# Side-chain changes in a minibinder against an alphaproteobacterial globin

The target is a globin from Alphaproteobacteria. Its binding site spans helices and loops, with aromatic and aliphatic side chains alongside several lysines and arginines.

Target sequence: MSDETITLYEAIGGDATVKALTRRFYELMDTLPEAAHCRAVHPPDLSGSEEKFYDYMTGYLGGPPIYMQKRGHPMLRRRHFVAEIGPLERDEWLLCFRRALDETVAHRKLRELIWPPIEKLAFHMQNKE

Starting binder, 88 residues: SEDERELARLLREGEEASRRFVRVVEEGGSLEAKMDAFLVAFNAARRVDEQLAKMIEDPASEEDRAYAERRLEEWAAFMDEMARRLSR

In silico complex, binder last:
């Protein structure tokens, strides 16, 4: 995808694809033995994490600016969950995303466009050596 | 207070990053430019939200809590404006 007038959100299939991607990502995190350390730093109920990541992915891909609209809402009832994210948790997070991406976004070129900034995000989330 | 100074700093950074992202989109920036600006804006906004939550849920003083409540209203209004610009 290189056309500046069409968003990645539109190109991959819009809301249906973003929902499938984020749902699958957390399903893998919840079930893969290879992601056990990453799973352990997430809350027992993943639905909140899934909703937040859906909002991020929608905005990141150029869809509706849900994350900005929600930031004007006091979602602040919960103290931030600054889990200890080391290289192990980061790598398992990326494993889950890579597999979910490969399963839900059909075109290889689009997957290649999506991946690098997600990698940057994962390293940004790391707060432990 | 230290928390008030930190919140003010994070808000300036969050507003600047969000304005930059919106501008890149409005000006028809490259895909890479839009994605990079989005990442910066999203992370800056997250830091604002974290500091606001800290000061409202676990305030060092009532003064800090009250300050954060007022800034939350301003932050919400700012982000609503940014969302409207992106939606035209």
């Amino acid at each position: 995808m290189s056309d500046e007038t069409i968003t990645l959100y539109e190109a991959i299939g819009g809301d249906a694809t973003v929902k499938a991607l984020t749902r699958r990502f957390y399903e893998l995190m919840d079930t893969l033995p290879e992601a056990a350390h990453c799973r352990a730093v997430h809350p027992p109920d993943l639905s909140g994490s899934e909703e937040k990541f859906y909002d991020y992915m929608t905005g990141y891909l150029g869809g509706p600016p849900i994350y900005m609209q929600k930031r004007g809402h006091p979602m602040l009832r919960r103290r931030h969950f600054v889990a200890e994210i080391g290289p192990l948790e980061r790598d398992e997070w990326l494993l889950c995303f890579r597999r979910a991406l490969d399963e839900t976004v059909a075109h290889r070129k689009l997957r290649e466009l999506i991946w690098p900034p997600i990698e940057k995000l994962a390293f940004h989330m790391q707060n432990k050596e | 207070s230290e928390d008030e100074r930190e919140l003010a700093r994070l808000l300036r950074e969050g507003e600047e990053a969000s304005r930059r992202f919106v501008r890149v989109v409005e000006e028809g920036g490259s895909l890479e430019a839009k994605m990079d600006a989005f990442l910066v804006a999203f992370n800056a906004a997250r830091r604002v939200d974290e500091q606001l939550a800290k000061m409202i849920e676990d305030p060092a003083s009532e003064e800090d809590r009250a300050y954060a409540e007022r800034r939350l209203e301003e932050w919400a209004a700012f982000m609503d404006e940014m969302a409207r610009r992106l939606s035209r």

The binder meets the target mainly through helices 2 and 3. All structures and effects on binding are computed, not measured. Each mutant is built on the running best and compared with it, and its changes carry forward only if predicted binding improves.

## F42D

On this prediction, F42D would make binding weaker. In binder helix 2, F42 rests against target Y56 and Y67, whereas the mutant cannot be placed reliably. A short, charged aspartate is probably a poor partner for these two rings.

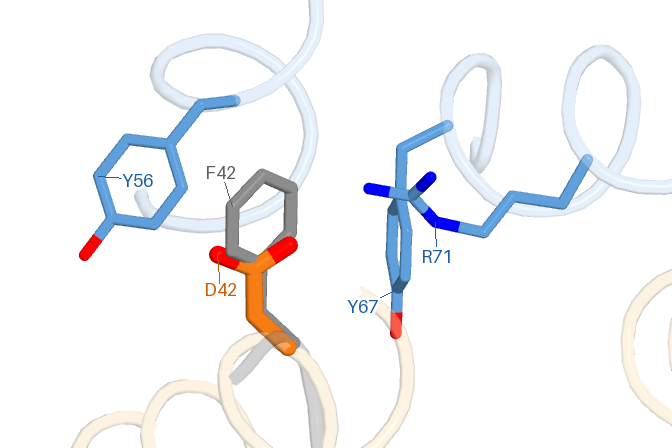
F42D laid onto the earlier pose, with the old side chain gray, the new one orange and target Y56, Y67 and R71 blue. Dashes in these pictures mark polar contacts in a single prediction; a bond that most other predictions lack is treated as absent in the text.

## L86V

The bottom line on L86V is essentially unaffected predicted binding. In helix 3, leucine touches target P65 and M68, while the shorter valine reaches only P65. The M68 contact from this position appears dispensable.

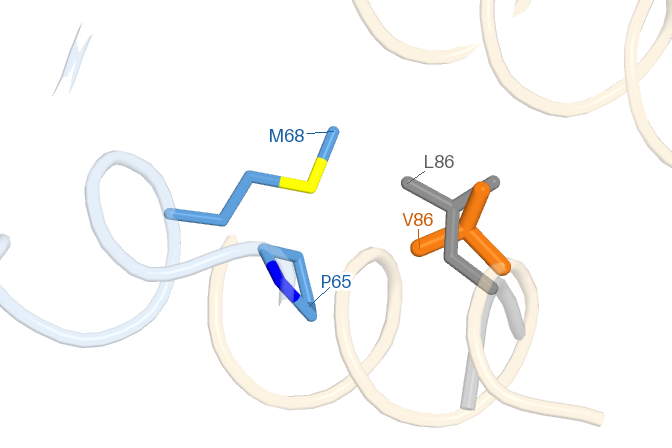
L86V beside target P65 and M68.

## N43V

Against the target, N43V makes for a binder of about the same predicted strength. Both side chains lie against target H124 from helix 2, suggesting that the amide adds little. Elsewhere, target R77 trades its contact with binder E57 for one with L72.

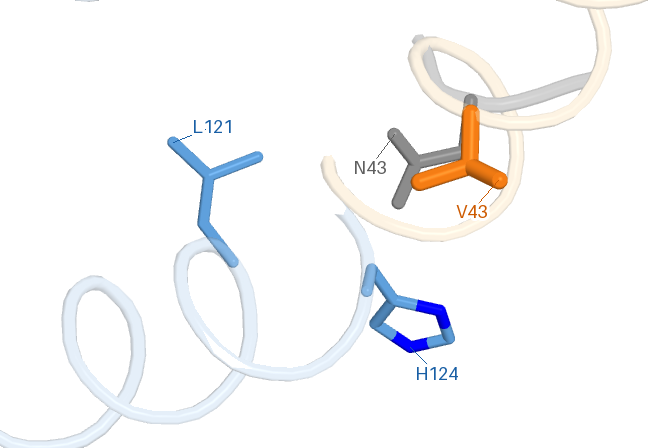
N43V beside target L121 and H124.

## D49Q+A53V+M79F

With D49Q+A53V+M79F, predicted affinity is diminished versus the running best. In helix 2, D49 forms a salt bridge with target R71 and A53 grazes L76; in helix 3, M79 contacts target M68 and R71. The mutant has no dependable pose. Lost charge pairing or added bulk could be responsible, but the changes are not tested separately.

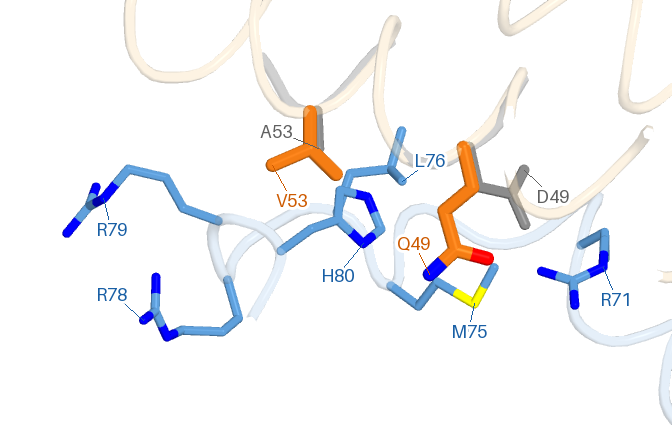
D49Q and A53V laid onto the earlier pose, near target R71, M75 and L76.

## R46E

On this prediction, R46E would make binding stronger. R46, in helix 2, has no stable partner, whereas glutamate forms salt bridges with target K52 and R71. Reversing the charge likely suits this basic patch, even though binder E57 loses its contact with target R77. R46E is carried forward.

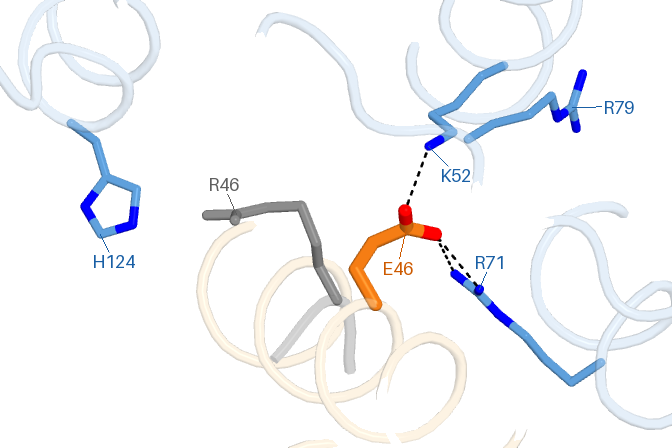
R46E among target K52, R71, R79 and H124.

## F21V

The net result of F21V is poorer predicted binding. F21 reaches from helix 1 to target M68, and with valine the binder's placement becomes uncertain. The small, branched side chain probably cannot fill the space occupied by the ring.

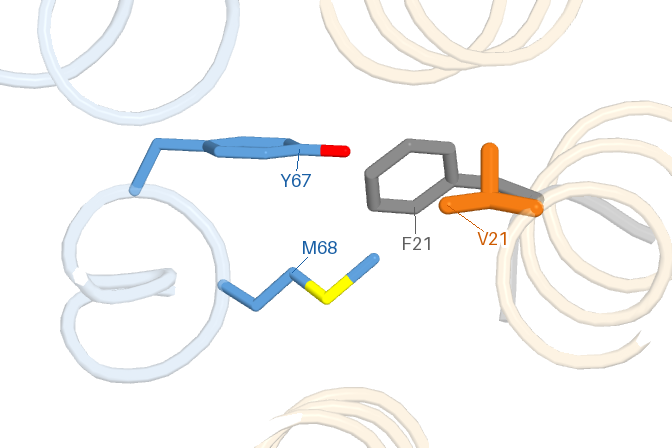
F21V beside target Y67 and M68.

## L39H

Against the target, L39H is predicted to make a far better binder. In the running best, this helix 2 leucine only brushes target Y56 and L121. Histidine forms a hydrogen bond to Y56, and binder M79 gains a contact with target Y67. The gain plausibly comes from giving the tyrosine a polar partner, which leucine cannot be. L39H joins R46E in the running best.

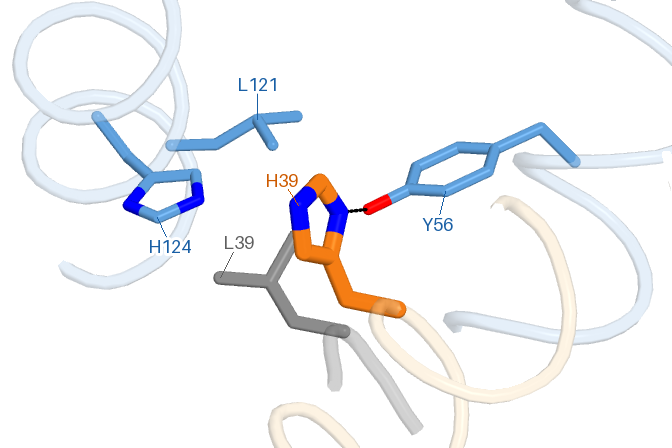
L39H with target Y56, L121 and H124.

## F21Y

With F21Y, the predicted affinity of the running best is retained. Either ring lies against target M68 from helix 1, so the added hydroxyl appears to be accommodated without benefit.

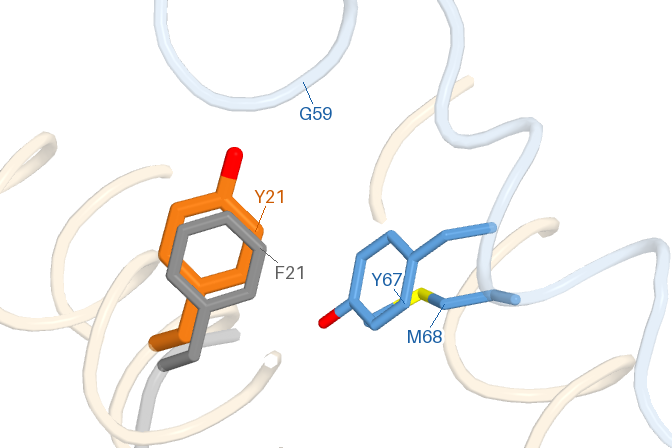
F21Y near target G59, Y67 and M68.

## A41G+E46Q+E57F

On this prediction, A41G+E46Q+E57F would make binding much weaker. All three positions lie in helix 2: A41 lightly touches target Y67, E46 pairs with K52 and R71, and E57 skims P74 and M75. No reliable complex emerges for the mutant. Neutralizing E46 may contribute, and glycine may loosen the helix, but the loss cannot be assigned to one change.

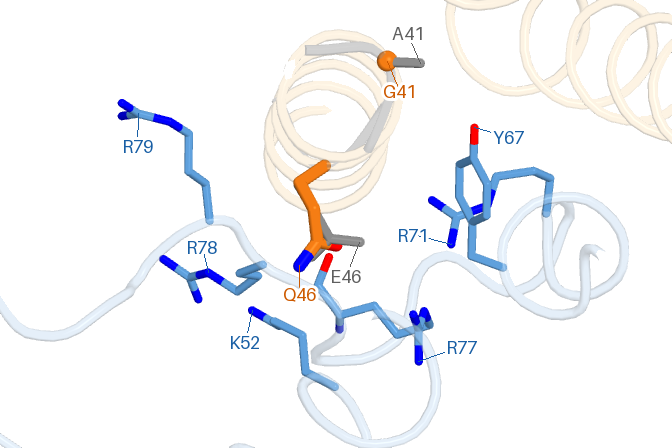
E46Q and A41G laid onto the earlier pose, near target K52, Y67 and R71.

## S18T+M35Q+L52I

The bottom line on S18T+M35Q+L52I is little difference in predicted binding. Position 18 in helix 1 stays marginal to the interface. In helix 2, Q35 keeps methionine's contacts with target Y60 and P117, and I52 gains one with M75, while E46 loses its salt bridge to target R71. These shifts may be small or may cancel.

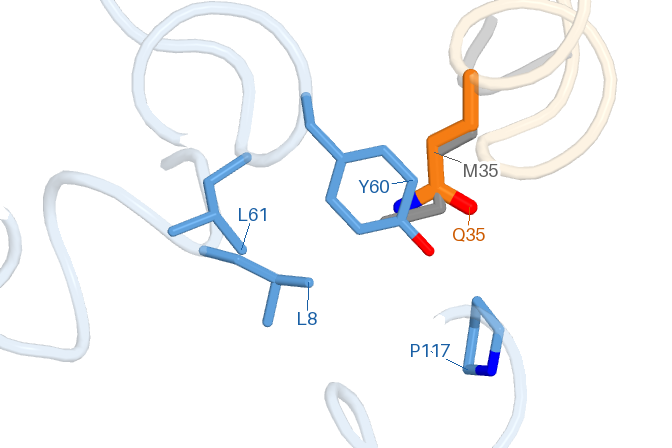
M35Q among target L8, Y60, L61 and P117.

## F42I

F42I makes for a far worse binder in the prediction. From helix 2, F42 now contacts target K52, D55, Y56 and Y67, and the isoleucine mutant has no well-defined pose. Since aspartate also fares poorly, the position seems to need the broad, flat ring, with hydrophobicity alone being insufficient.

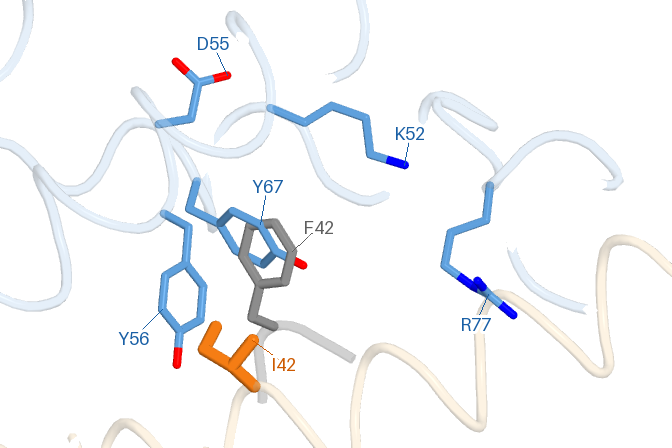
F42I with target K52, D55, Y56 and Y67.

## E46Q

With E46Q alone, computed affinity falls below that of the running best. Glutamine is similar in size to the helix 2 glutamate, but loses the salt bridges to target K52 and R71 and scarcely reaches K52. This points to charge as a useful part of glutamate's contribution.

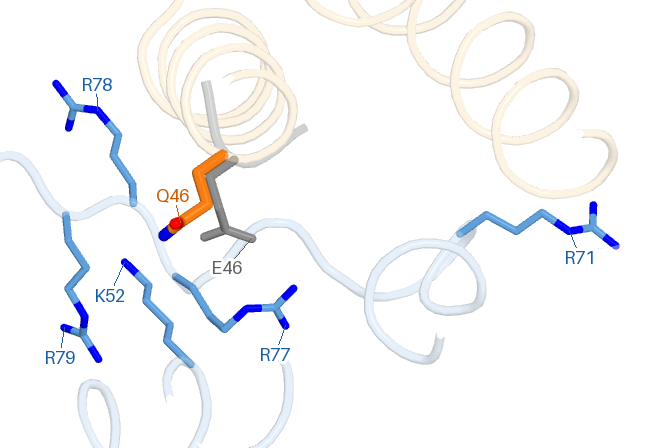
E46Q near target K52, R71 and R77.

## E32L

On this prediction, E32L would leave binding about the same. E32, in helix 2, forms a salt bridge with target K120, while leucine finds no lasting contact. The bridge may be redundant, since binder D36 can also pair with K120.

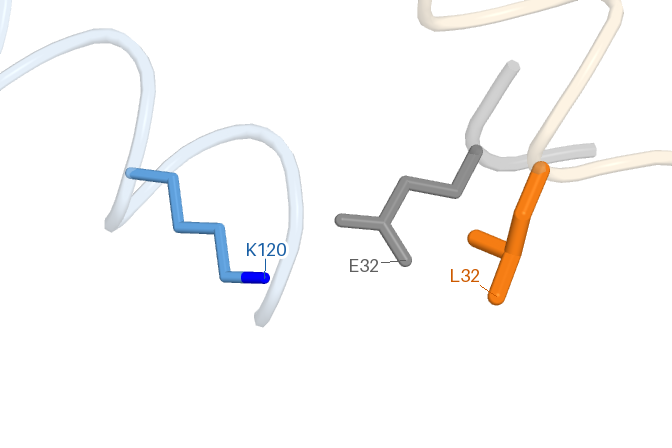
E32L beside target K120.

## A83G

The net result of A83G is poorer modelled binding. The helix 3 alanine sits against target M68, whereas glycine only grazes P65 and M68. Lost methyl packing and a more flexible helix could both matter, and a new contact between binder E50 and target R79 apparently does not compensate.

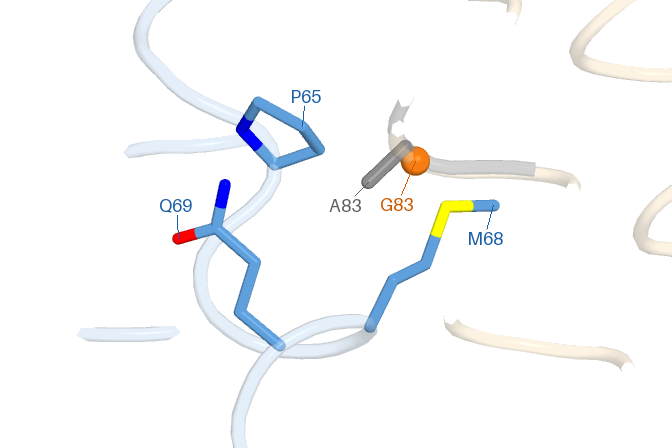
A83G with target P65, M68 and Q69.

## F21L

Against the target, F21L is expected to make a worse binder. Leucine in helix 1 only skims target Y67 and M68, where phenylalanine rests on M68. Packing also lapses between binder E46, W75 and M79 and target K52, R71 and Y67, respectively. Together with the valine and tyrosine mutants, this suggests that a ring helps seat the wider interface.

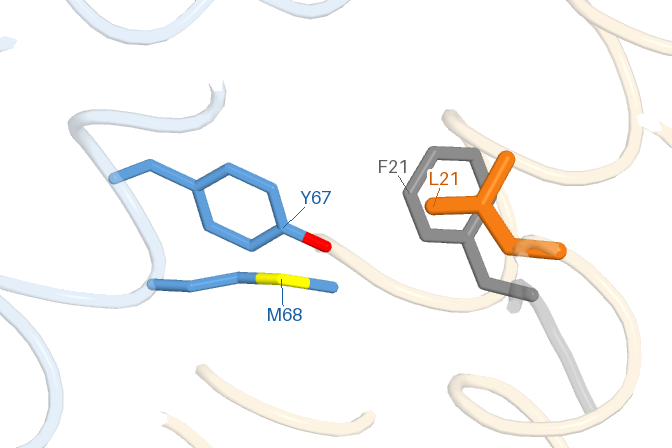
F21L beside target Y67 and M68.

## A53G

With A53G, predicted affinity stays level with the running best. This helix 2 alanine touches target loop residue P74, and glycine gives up that contact. Unlike the methyl group of binder A83, this one seems to contribute little.

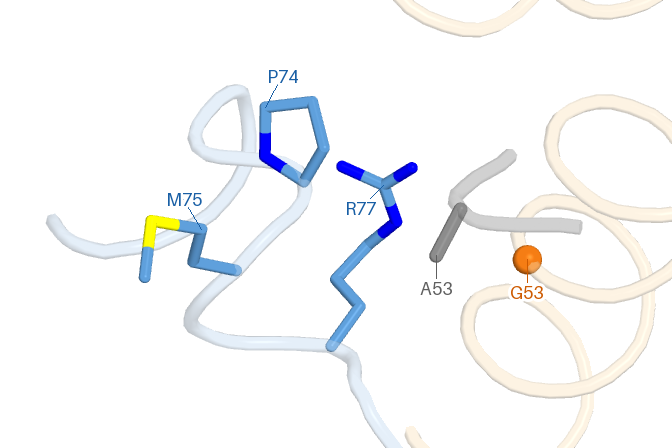
A53G near target P74, M75 and R77.

## E46Y+R47W+L86Y

On this prediction, E46Y+R47W+L86Y would make little difference to binding. In helix 2, Y46 still lies against target K52 but forms no salt bridges, and position 47 remains without a steady partner. In helix 3, Y86 keeps target P65, loses M68 and hydrogen-bonds to the backbone of G62 and G63. These bonds may offset the lost charge pairing, though no mutant isolates them.

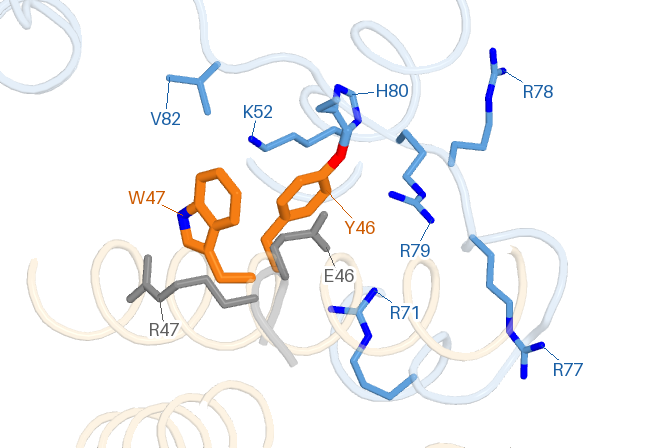
E46Y and R47W near target K52, R71, R79 and H80.

## F38V

The bottom line on F38V is much poorer predicted binding. F38, in helix 2, nestles among target Y56, G59, Y60 and Y67, and the mutant cannot be positioned with confidence. A glycine flanked by tyrosines likely leaves a hollow that a phenyl ring fills and valine cannot.

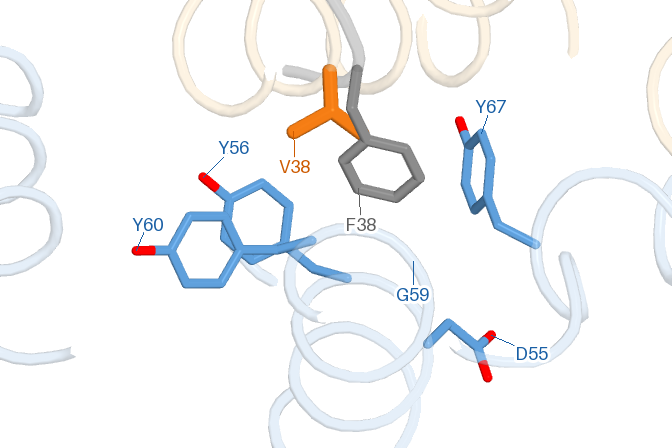
F38V among target Y56, G59, Y60 and Y67.

## F21H+N43T+D80R

Against the target, F21H+N43T+D80R makes for a better predicted binder. H21 keeps a ring in helix 1 but only brushes target Y67 and M68. Position 43 in helix 2 has no stable contact before or after. In helix 3, position 80 shifts from grazing target M68 and Q69 to grazing M68 and R71, while binder E46 loses its bridge to R71. The contacts do not explain the gain, and all three changes carry forward together.

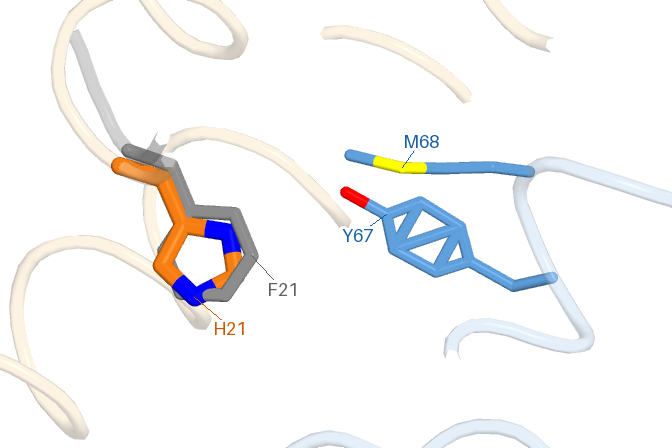
F21H beside target Y67 and M68.

## The resulting design

The overall best is F21H+L39H+N43T+R46E+D80R, which is predicted to bind far better than the starting design through a confidently modelled interface.

Final sequence: SEDERELARLLREGEEASRRHVRVVEEGGSLEAKMDAFHVAFTAAERVDEQLAKMIEDPASEEDRAYAERRLEEWAAFMREMARRLSR

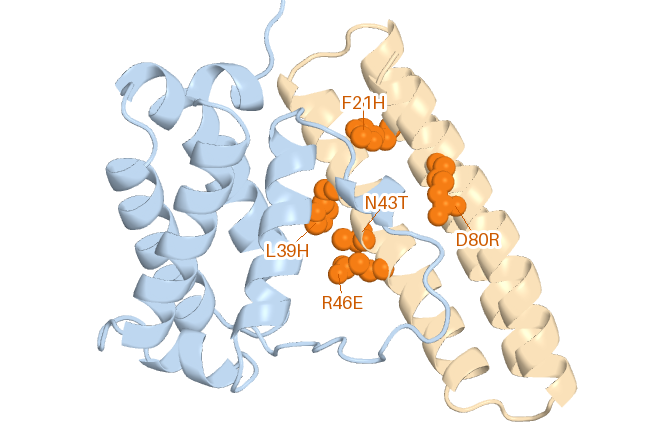
The final complex, with the target pale blue, the binder pale orange and side chains that differ from the start as orange spheres.

## What this target wants from a binder

The predictions favor an aromatic core on binder helix 2, with F38 and F42 against the surface around target Y56 and Y67, and H39 supplying a hydrogen bond to Y56. Beside this core, they favor glutamate over arginine or glutamine at binder position 46, facing target K52; its second bridge, to R71, is absent from the best design. Binder D49 pairs with R71, although its importance is not tested alone.

Around target M68, the predictions favor a ring at binder position 21 and alanine over glycine at 83. Phenylalanine and tyrosine serve about equally at 21, and histidine is compatible with a gain when combined with other changes. Binder positions 32, 43, 53 and 86 tolerate the single changes tried.

The changes to avoid, on these predictions, are valine at 38, aspartate or isoleucine at 42, valine or leucine at 21, glutamine or a return to arginine at 46, and glycine at 83.